Mutating a minibinder against cyclopropane-fatty-acyl-phospholipid synthase

The target is cyclopropane-fatty-acyl-phospholipid synthase.

Target sequence: MLEIGCGWGGFAEFAASELNCRVTGLTISREQLAFAEDRIRRAGLRDKVEFRFQDYRDEAGVYDSIVSIEMFEAVGEQYWPAYFSKPRQCLKPGGKAGLQIITIRPEAIAQYRTNPDFIQRYVFPGGMLPTRDHLAELGRKVNLSLVRDFGFGLDYARTLAEWRERFWSVWELVGPLGFDERFKRLWEFYLFYCEAGFRARNIDVRQVVFARN

Starting binder: KPIEEMTLDELFKLQFEQLKEDAEQDVKYKNVRNLYQVALMLKLRKEREPEVYEKNKKLIDEAVKLIKENIKNSDEELTDEFKKEIEEFLKEN

Every structure and every effect on binding below is a computed prediction, presumably a reasonable guess but not a measurement.

Mutant 1 makes L14F and N34W in the binder. L14, on helix 1, has no steady target contact, while N34, on helix 2, hydrogen-bonds to target Q111 and N202. Should we expect a gain, a loss or no change?

Prediction: No real change, so the starting design remains the running best. F14 reaches target F118 and Y122, while W34 rests against N202 without the old hydrogen bonds. The new packing may offset the lost polar contacts.

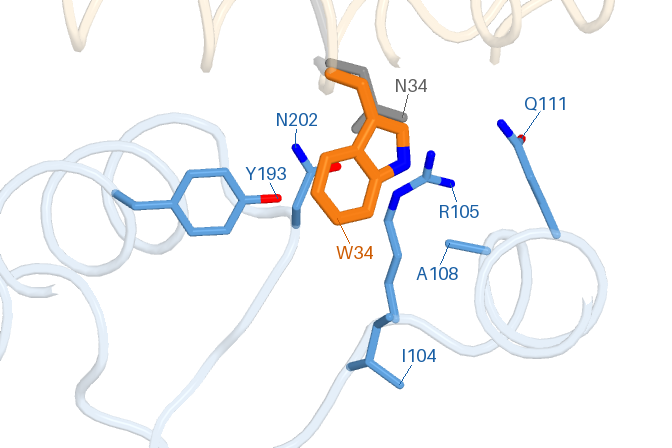
N34W, with the old side chain in gray, the new one in orange, and target residues including R105, Q111 and N202 in blue. Here and below, any dashes link polar atoms that lie close in one sampled model; the discussion ignores those that don't recur across predictions.

Mutant 2 carries R33K and L40K, both on helix 2. R33 lies against target R105 despite their like charges, and L40 covers target A196 and R199. Is this mutant expected to bind less well than the running best?

Prediction: Yes, less well. K33 still meets target R105, but K40 only grazes A196 and R199. A likely cost is replacing a nonpolar contact with a positive charge beside an arginine, though R33K may contribute.

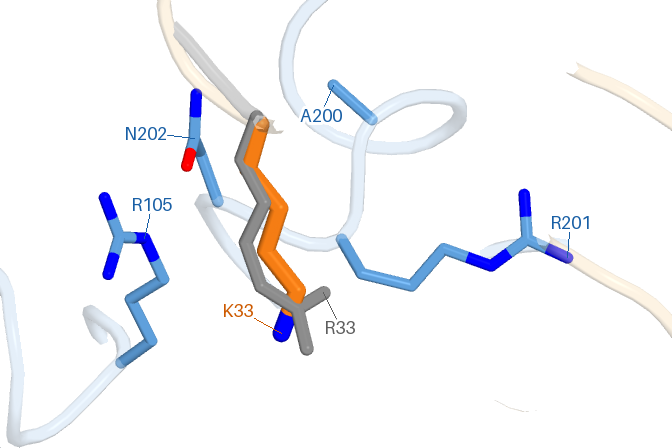
R33K beside target R105, A200, R201 and N202.

For mutant 3, say we engineer Q15I and L44K into the binder. Q15, on helix 1, touches target F189, and L44, on helix 2, sits against target F192 and E195. Is the forecast a gain, a loss or no real change in binding?

Prediction: A large loss. The binder can no longer be placed reliably on the target, so there are no new contacts to read. A charged lysine may be a poor partner for target F192, but the two mutations cannot be separated here.

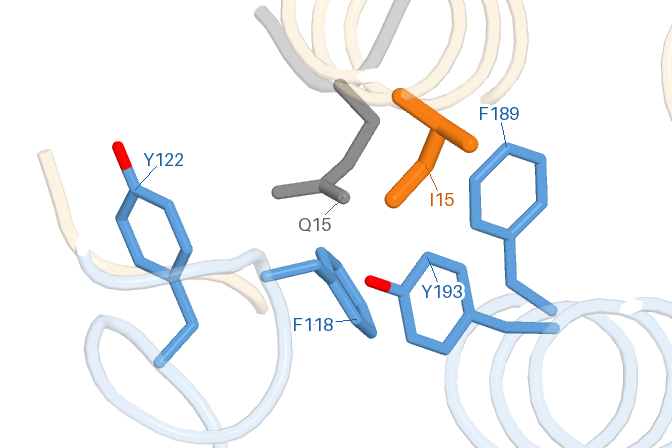
Q15I with target F118, Y122, F189 and Y193.

Mutant 4 combines M41Q and E85Q. M41, on helix 2, nestles among target F189, F192 and Y193, and E85, on helix 4, forms a salt bridge with target R201. Gain, loss or no change?

Prediction: Loss. Q41 keeps the aromatic neighbors and adds target A196, while Q85 trades the salt bridge for a hydrogen bond to the backbone of target R199. Burying a polar amide among rings and removing a charge pair could both be costly.

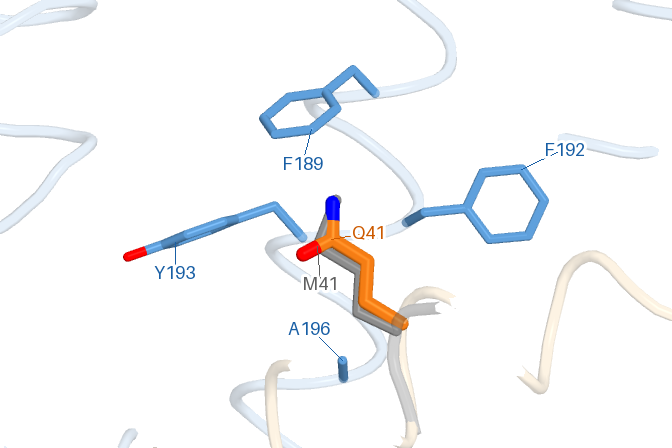
M41Q among target F189, F192, Y193 and A196.

Mutant 5 has L44D and F82Q. L44 contacts target F192 and E195, and F82, on helix 4, leans on target A200 and R201. Would we expect weaker binding than with the running best?

Prediction: Yes, much weaker, and no dependable bound arrangement emerges. Aspartate at 44 would put a negative charge by the target's F192 ring and acidic E195. Together with mutant 3, this suggests that position 44 dislikes either charge, although losing the F82 ring may also matter.

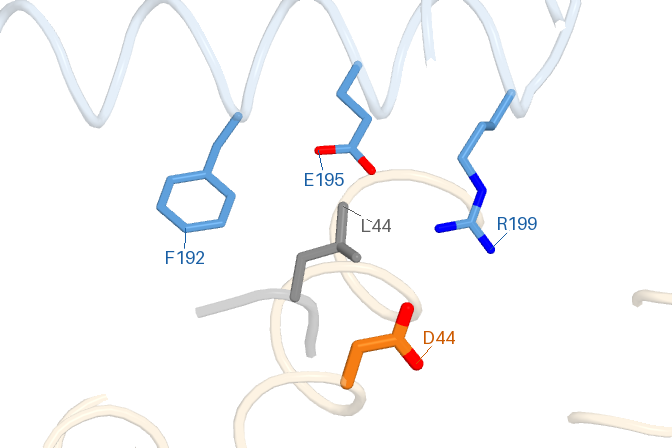
L44D, laid onto the earlier design's pose, with target F192, E195 and R199.

For mutant 6, suppose we introduce N31Y and R45L. N31, in a loop, makes no lasting target contact. R45, on helix 2, touches target F192 and lies near the like-charged R185. Does predicted binding rise, fall or hold?

Prediction: It falls sharply. No trustworthy pose is found, so contacts cannot explain the result. Leucine may lack the reach needed at 45, or tyrosine may disturb the loop at 31.

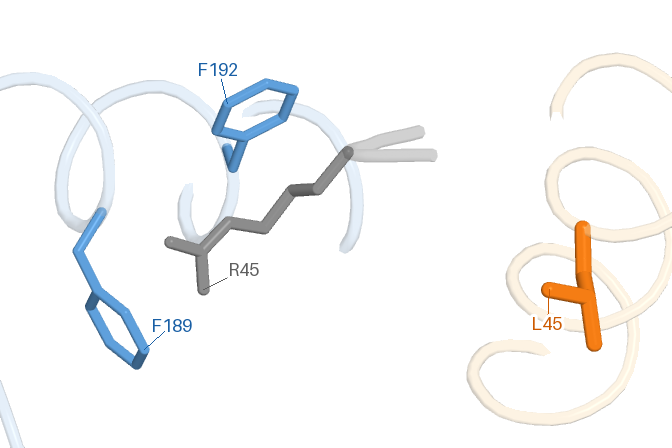
R45L, laid onto the earlier design's pose, with target F189 and F192.

Mutant 7 makes L8Y and D22T on helix 1. L8 lies along target E181, R182 and R185, while D22 just brushes target Q111. Gain, loss or no change from this pair?

Prediction: No real change. Y8 holds on to target R185 alone, and T22 has no steady partner. Both positions seem to allow some variation.

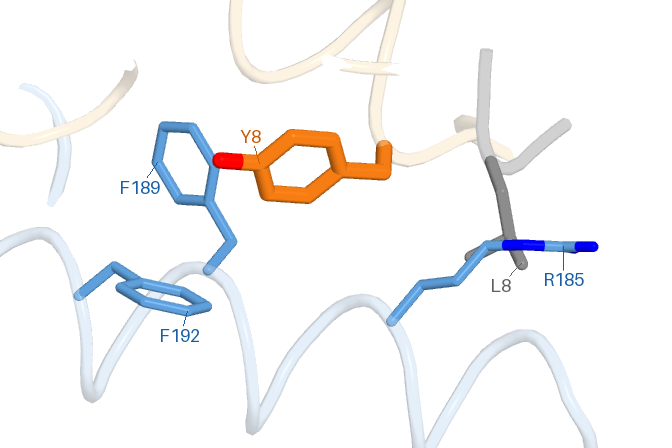
L8Y, with the old binder laid onto the new pose, near target R185, F189 and F192.

Mutant 8 carries E4F and Q37N. E4, in the opening loop, skims target R182. Q37, on helix 2, fits against target A196, G197 and A200 and hydrogen-bonds to N202. Would this mutant be predicted to bind less well than the running best?

Prediction: Yes, less well, even though F4 finds target F183 and L186. N37 touches target A200 and bonds to the G197 backbone but loses N202, and binder M41 loses contact with target F192. The shorter amide may be unable to span the site as glutamine does.

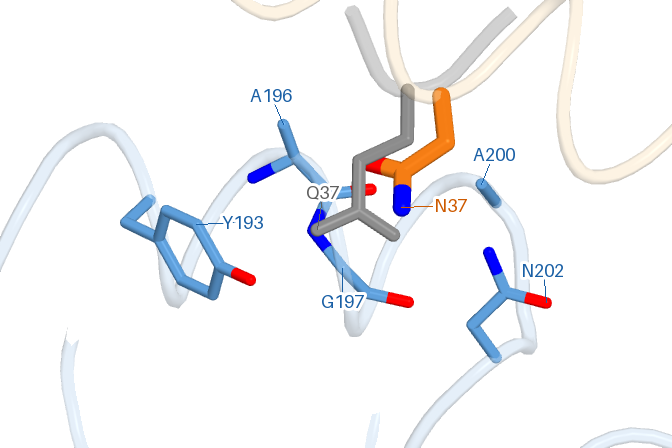
Q37N with target A196, G197, A200 and N202.

For mutant 9, say we build in L40W and E49Y. L40 rests on target A196 and R199. E49, in the loop after helix 2, forms a salt bridge with target R185 but sits close to the acidic E188. Gain, loss or no real change in modelled binding?

Prediction: Gain, and this becomes the running best, with both mutations carried forward. W40 covers the same target residues as leucine did, and Y49 both lies against and hydrogen-bonds to target R185 and E188. Elsewhere, binder L19 gains target F189, while binder R48 loses a salt bridge to target E165. Tryptophan plausibly buries more surface, and neutral tyrosine can engage both charges without repulsion, but neither mutation is tested alone.

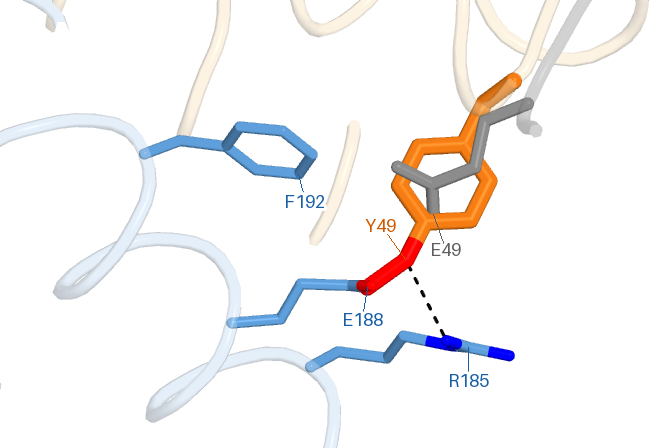
E49Y beside target R185, E188 and F192.

Mutant 10 adds Q18D and M41I. In the new running best, Q18 on helix 1 touches target D117, F118 and R121, hydrogen-bonding to the last. M41 meets target F189, F192, Y193 and A196. Gain, loss or no change?

Prediction: No real change, and neither mutation is kept. D18 stays on target F118 and forms a salt bridge with R121, while I41 retains only Y193 and A196. The charge pair may make up for reduced packing, or isoleucine may simply be an adequate nonpolar substitute.

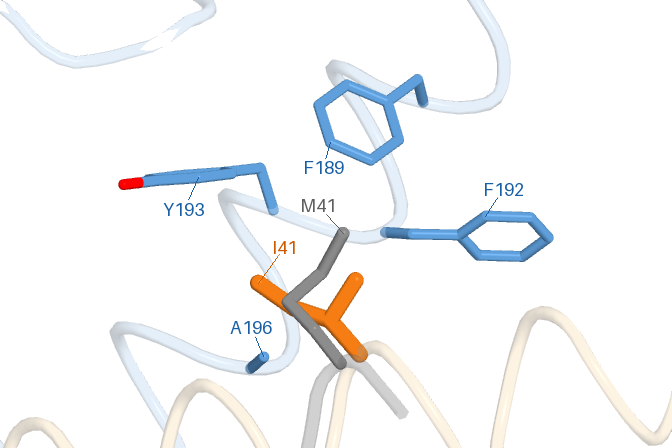
M41I among target F189, F192, Y193 and A196.

Mutant 11 has Q37Y and L44H. Q37 now lies over target A196 and G197 and hydrogen-bonds to N202 and the Y193 backbone. L44 still contacts target F192 and E195. Is binding expected to be weaker than for the running best?

Prediction: Yes, far weaker, with no convincing placement of the binder. Tyrosine may be too bulky so near the target backbone, and histidine too polar to replace leucine. Every mutant altering L44 has fared very badly, though always with a second mutation present.

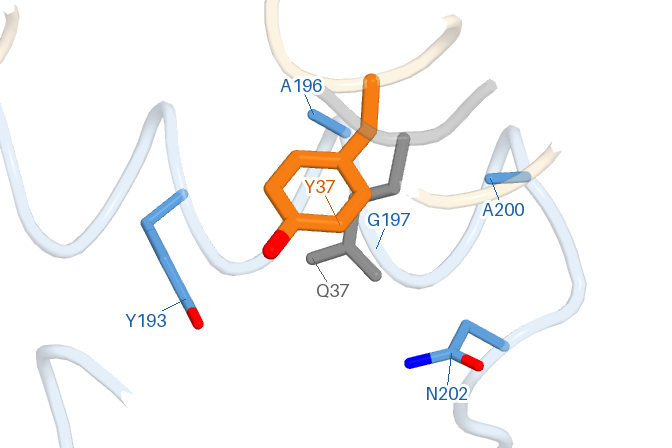
Q37Y with target Y193, A196, G197 and N202.

For mutant 12, suppose we make F12L and Y29K on helix 1. F12 leans on target R185, while Y29 touches target Q111 and hydrogen-bonds to T114 and N115. Is computed binding better, worse or much the same?

Prediction: Much the same, so the running best stands. L12 still reaches target R185, but K29 loses the hydrogen bonds and scarcely meets Q111. Those bonds may be worth little, or new contacts from binder R33 and Q37 to target A200 may compensate.

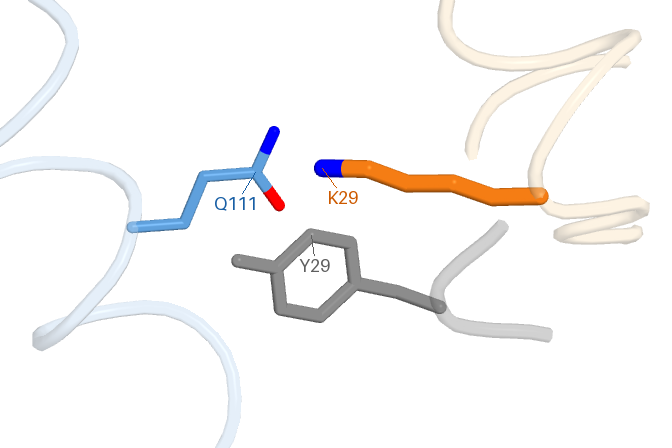
Y29K, with the old binder laid onto the new pose, near target Q111.

Mutant 13 pairs Y29N with W40Y. Y29 engages target Q111, T114 and N115, and W40 covers target A196 and R199. Gain, loss or no change from these mutations?

Prediction: No real change, and neither is kept. N29 has only a glancing contact with target Q111, while Y40 spreads over target E195, A196 and R199. Position 29 again looks forgiving, and a different aromatic ring appears to serve at 40.

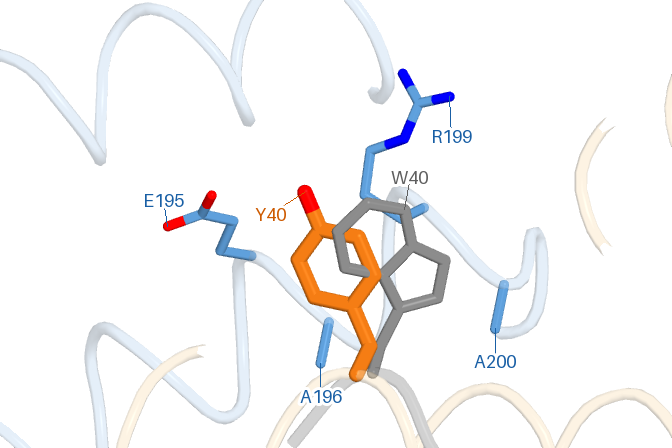
W40Y against target E195, A196, R199 and A200.

Mutant 14 carries N34G and R45Y. In the running best, N34 hydrogen-bonds to target R105, Q111 and N202, and R45 touches target F189. Would we expect this mutant to bind less well?

Prediction: No, it would bind better, and both mutations join the running best. Y45 lies against target F189 and F192. G34 hardly reaches target N202, but binder R33 now contacts that residue, and binder D75 gains a salt bridge to target R105. A ring probably suits the phenylalanines better than a charged side chain does, and glycine may let its neighbors settle closer. How the credit divides is unknown.

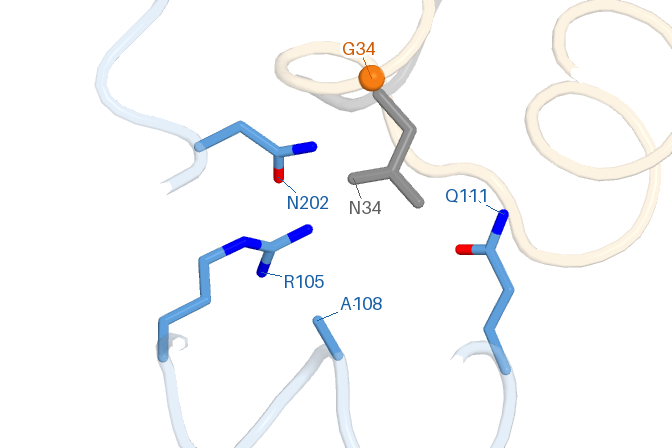
N34G near target R105, A108, Q111 and N202.

For mutant 15, say we engineer in Q15V and E47K. Q15 sits against target F118 and F189, while E47, on helix 2, has no regular target partner. Gain, loss or no real change in predicted binding?

Prediction: No real change, and the running best stays. V15 keeps both phenylalanine contacts, and K47 likewise finds no steady partner. Tolerance of a branched nonpolar residue at 15 hints that L44K is the larger problem in mutant 3, although the surrounding design differs.

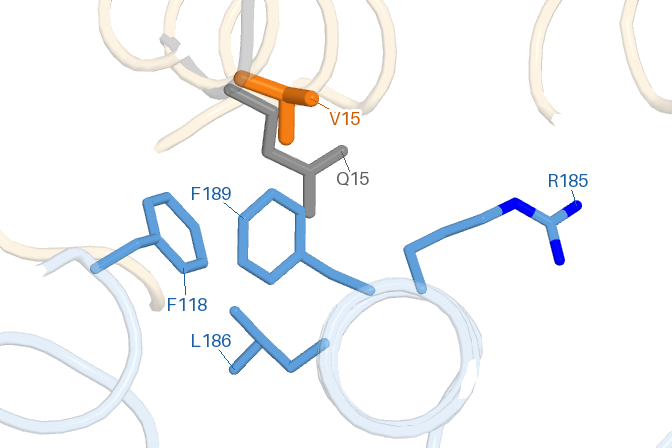
Q15V with target F118, R185, L186 and F189.

The best design overall is mutant 14, which differs from the start by N34G, L40W, R45Y and E49Y. It is predicted to bind far better than the starting design, with a confidently modelled interface.

Final binder: KPIEEMTLDELFKLQFEQLKEDAEQDVKYKNVRGLYQVAWMLKLYKERYPEVYEKNKKLIDEAVKLIKENIKNSDEELTDEFKKEIEEFLKEN

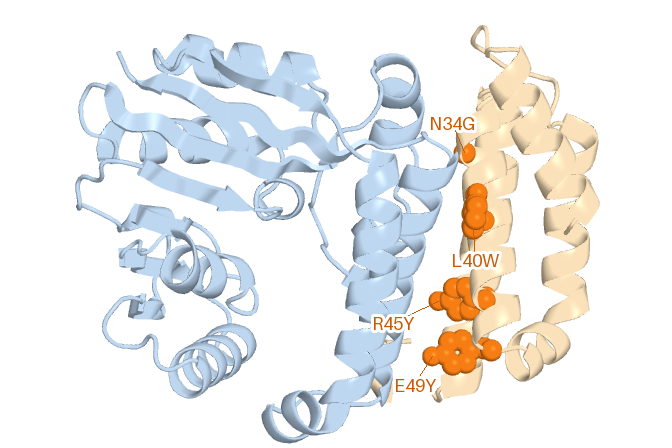
The final complex, with the target in pale blue, the binder in pale orange, and side chains that differ from the start as orange spheres.

The predictions favor a binder whose helix 2 lays nonpolar and aromatic side chains across target F189, F192, Y193 and A196. That means tryptophan or tyrosine at binder position 40, methionine or perhaps isoleucine at 41, leucine at 44 and tyrosine at 45. Glutamine at 37 appears well sized to reach target N202 and the Y193 backbone, and tyrosine at 49 suits the target's oppositely charged R185 and E188. Around this core, helix 1 covers target F118 and Y122, while binder F82 and E85 meet target R201. Binder positions 8, 12, 18, 29 and 34 look more flexible, with glycine at 34 in the best design.

Because the mutations come in pairs, each of these preferences is an inference. With that caution, the predictions argue against charged or polar residues at binder position 44, lysine at 40, glutamine at 41, a shorter or much bulkier residue at 37, and leucine at 45 together with tyrosine at 31.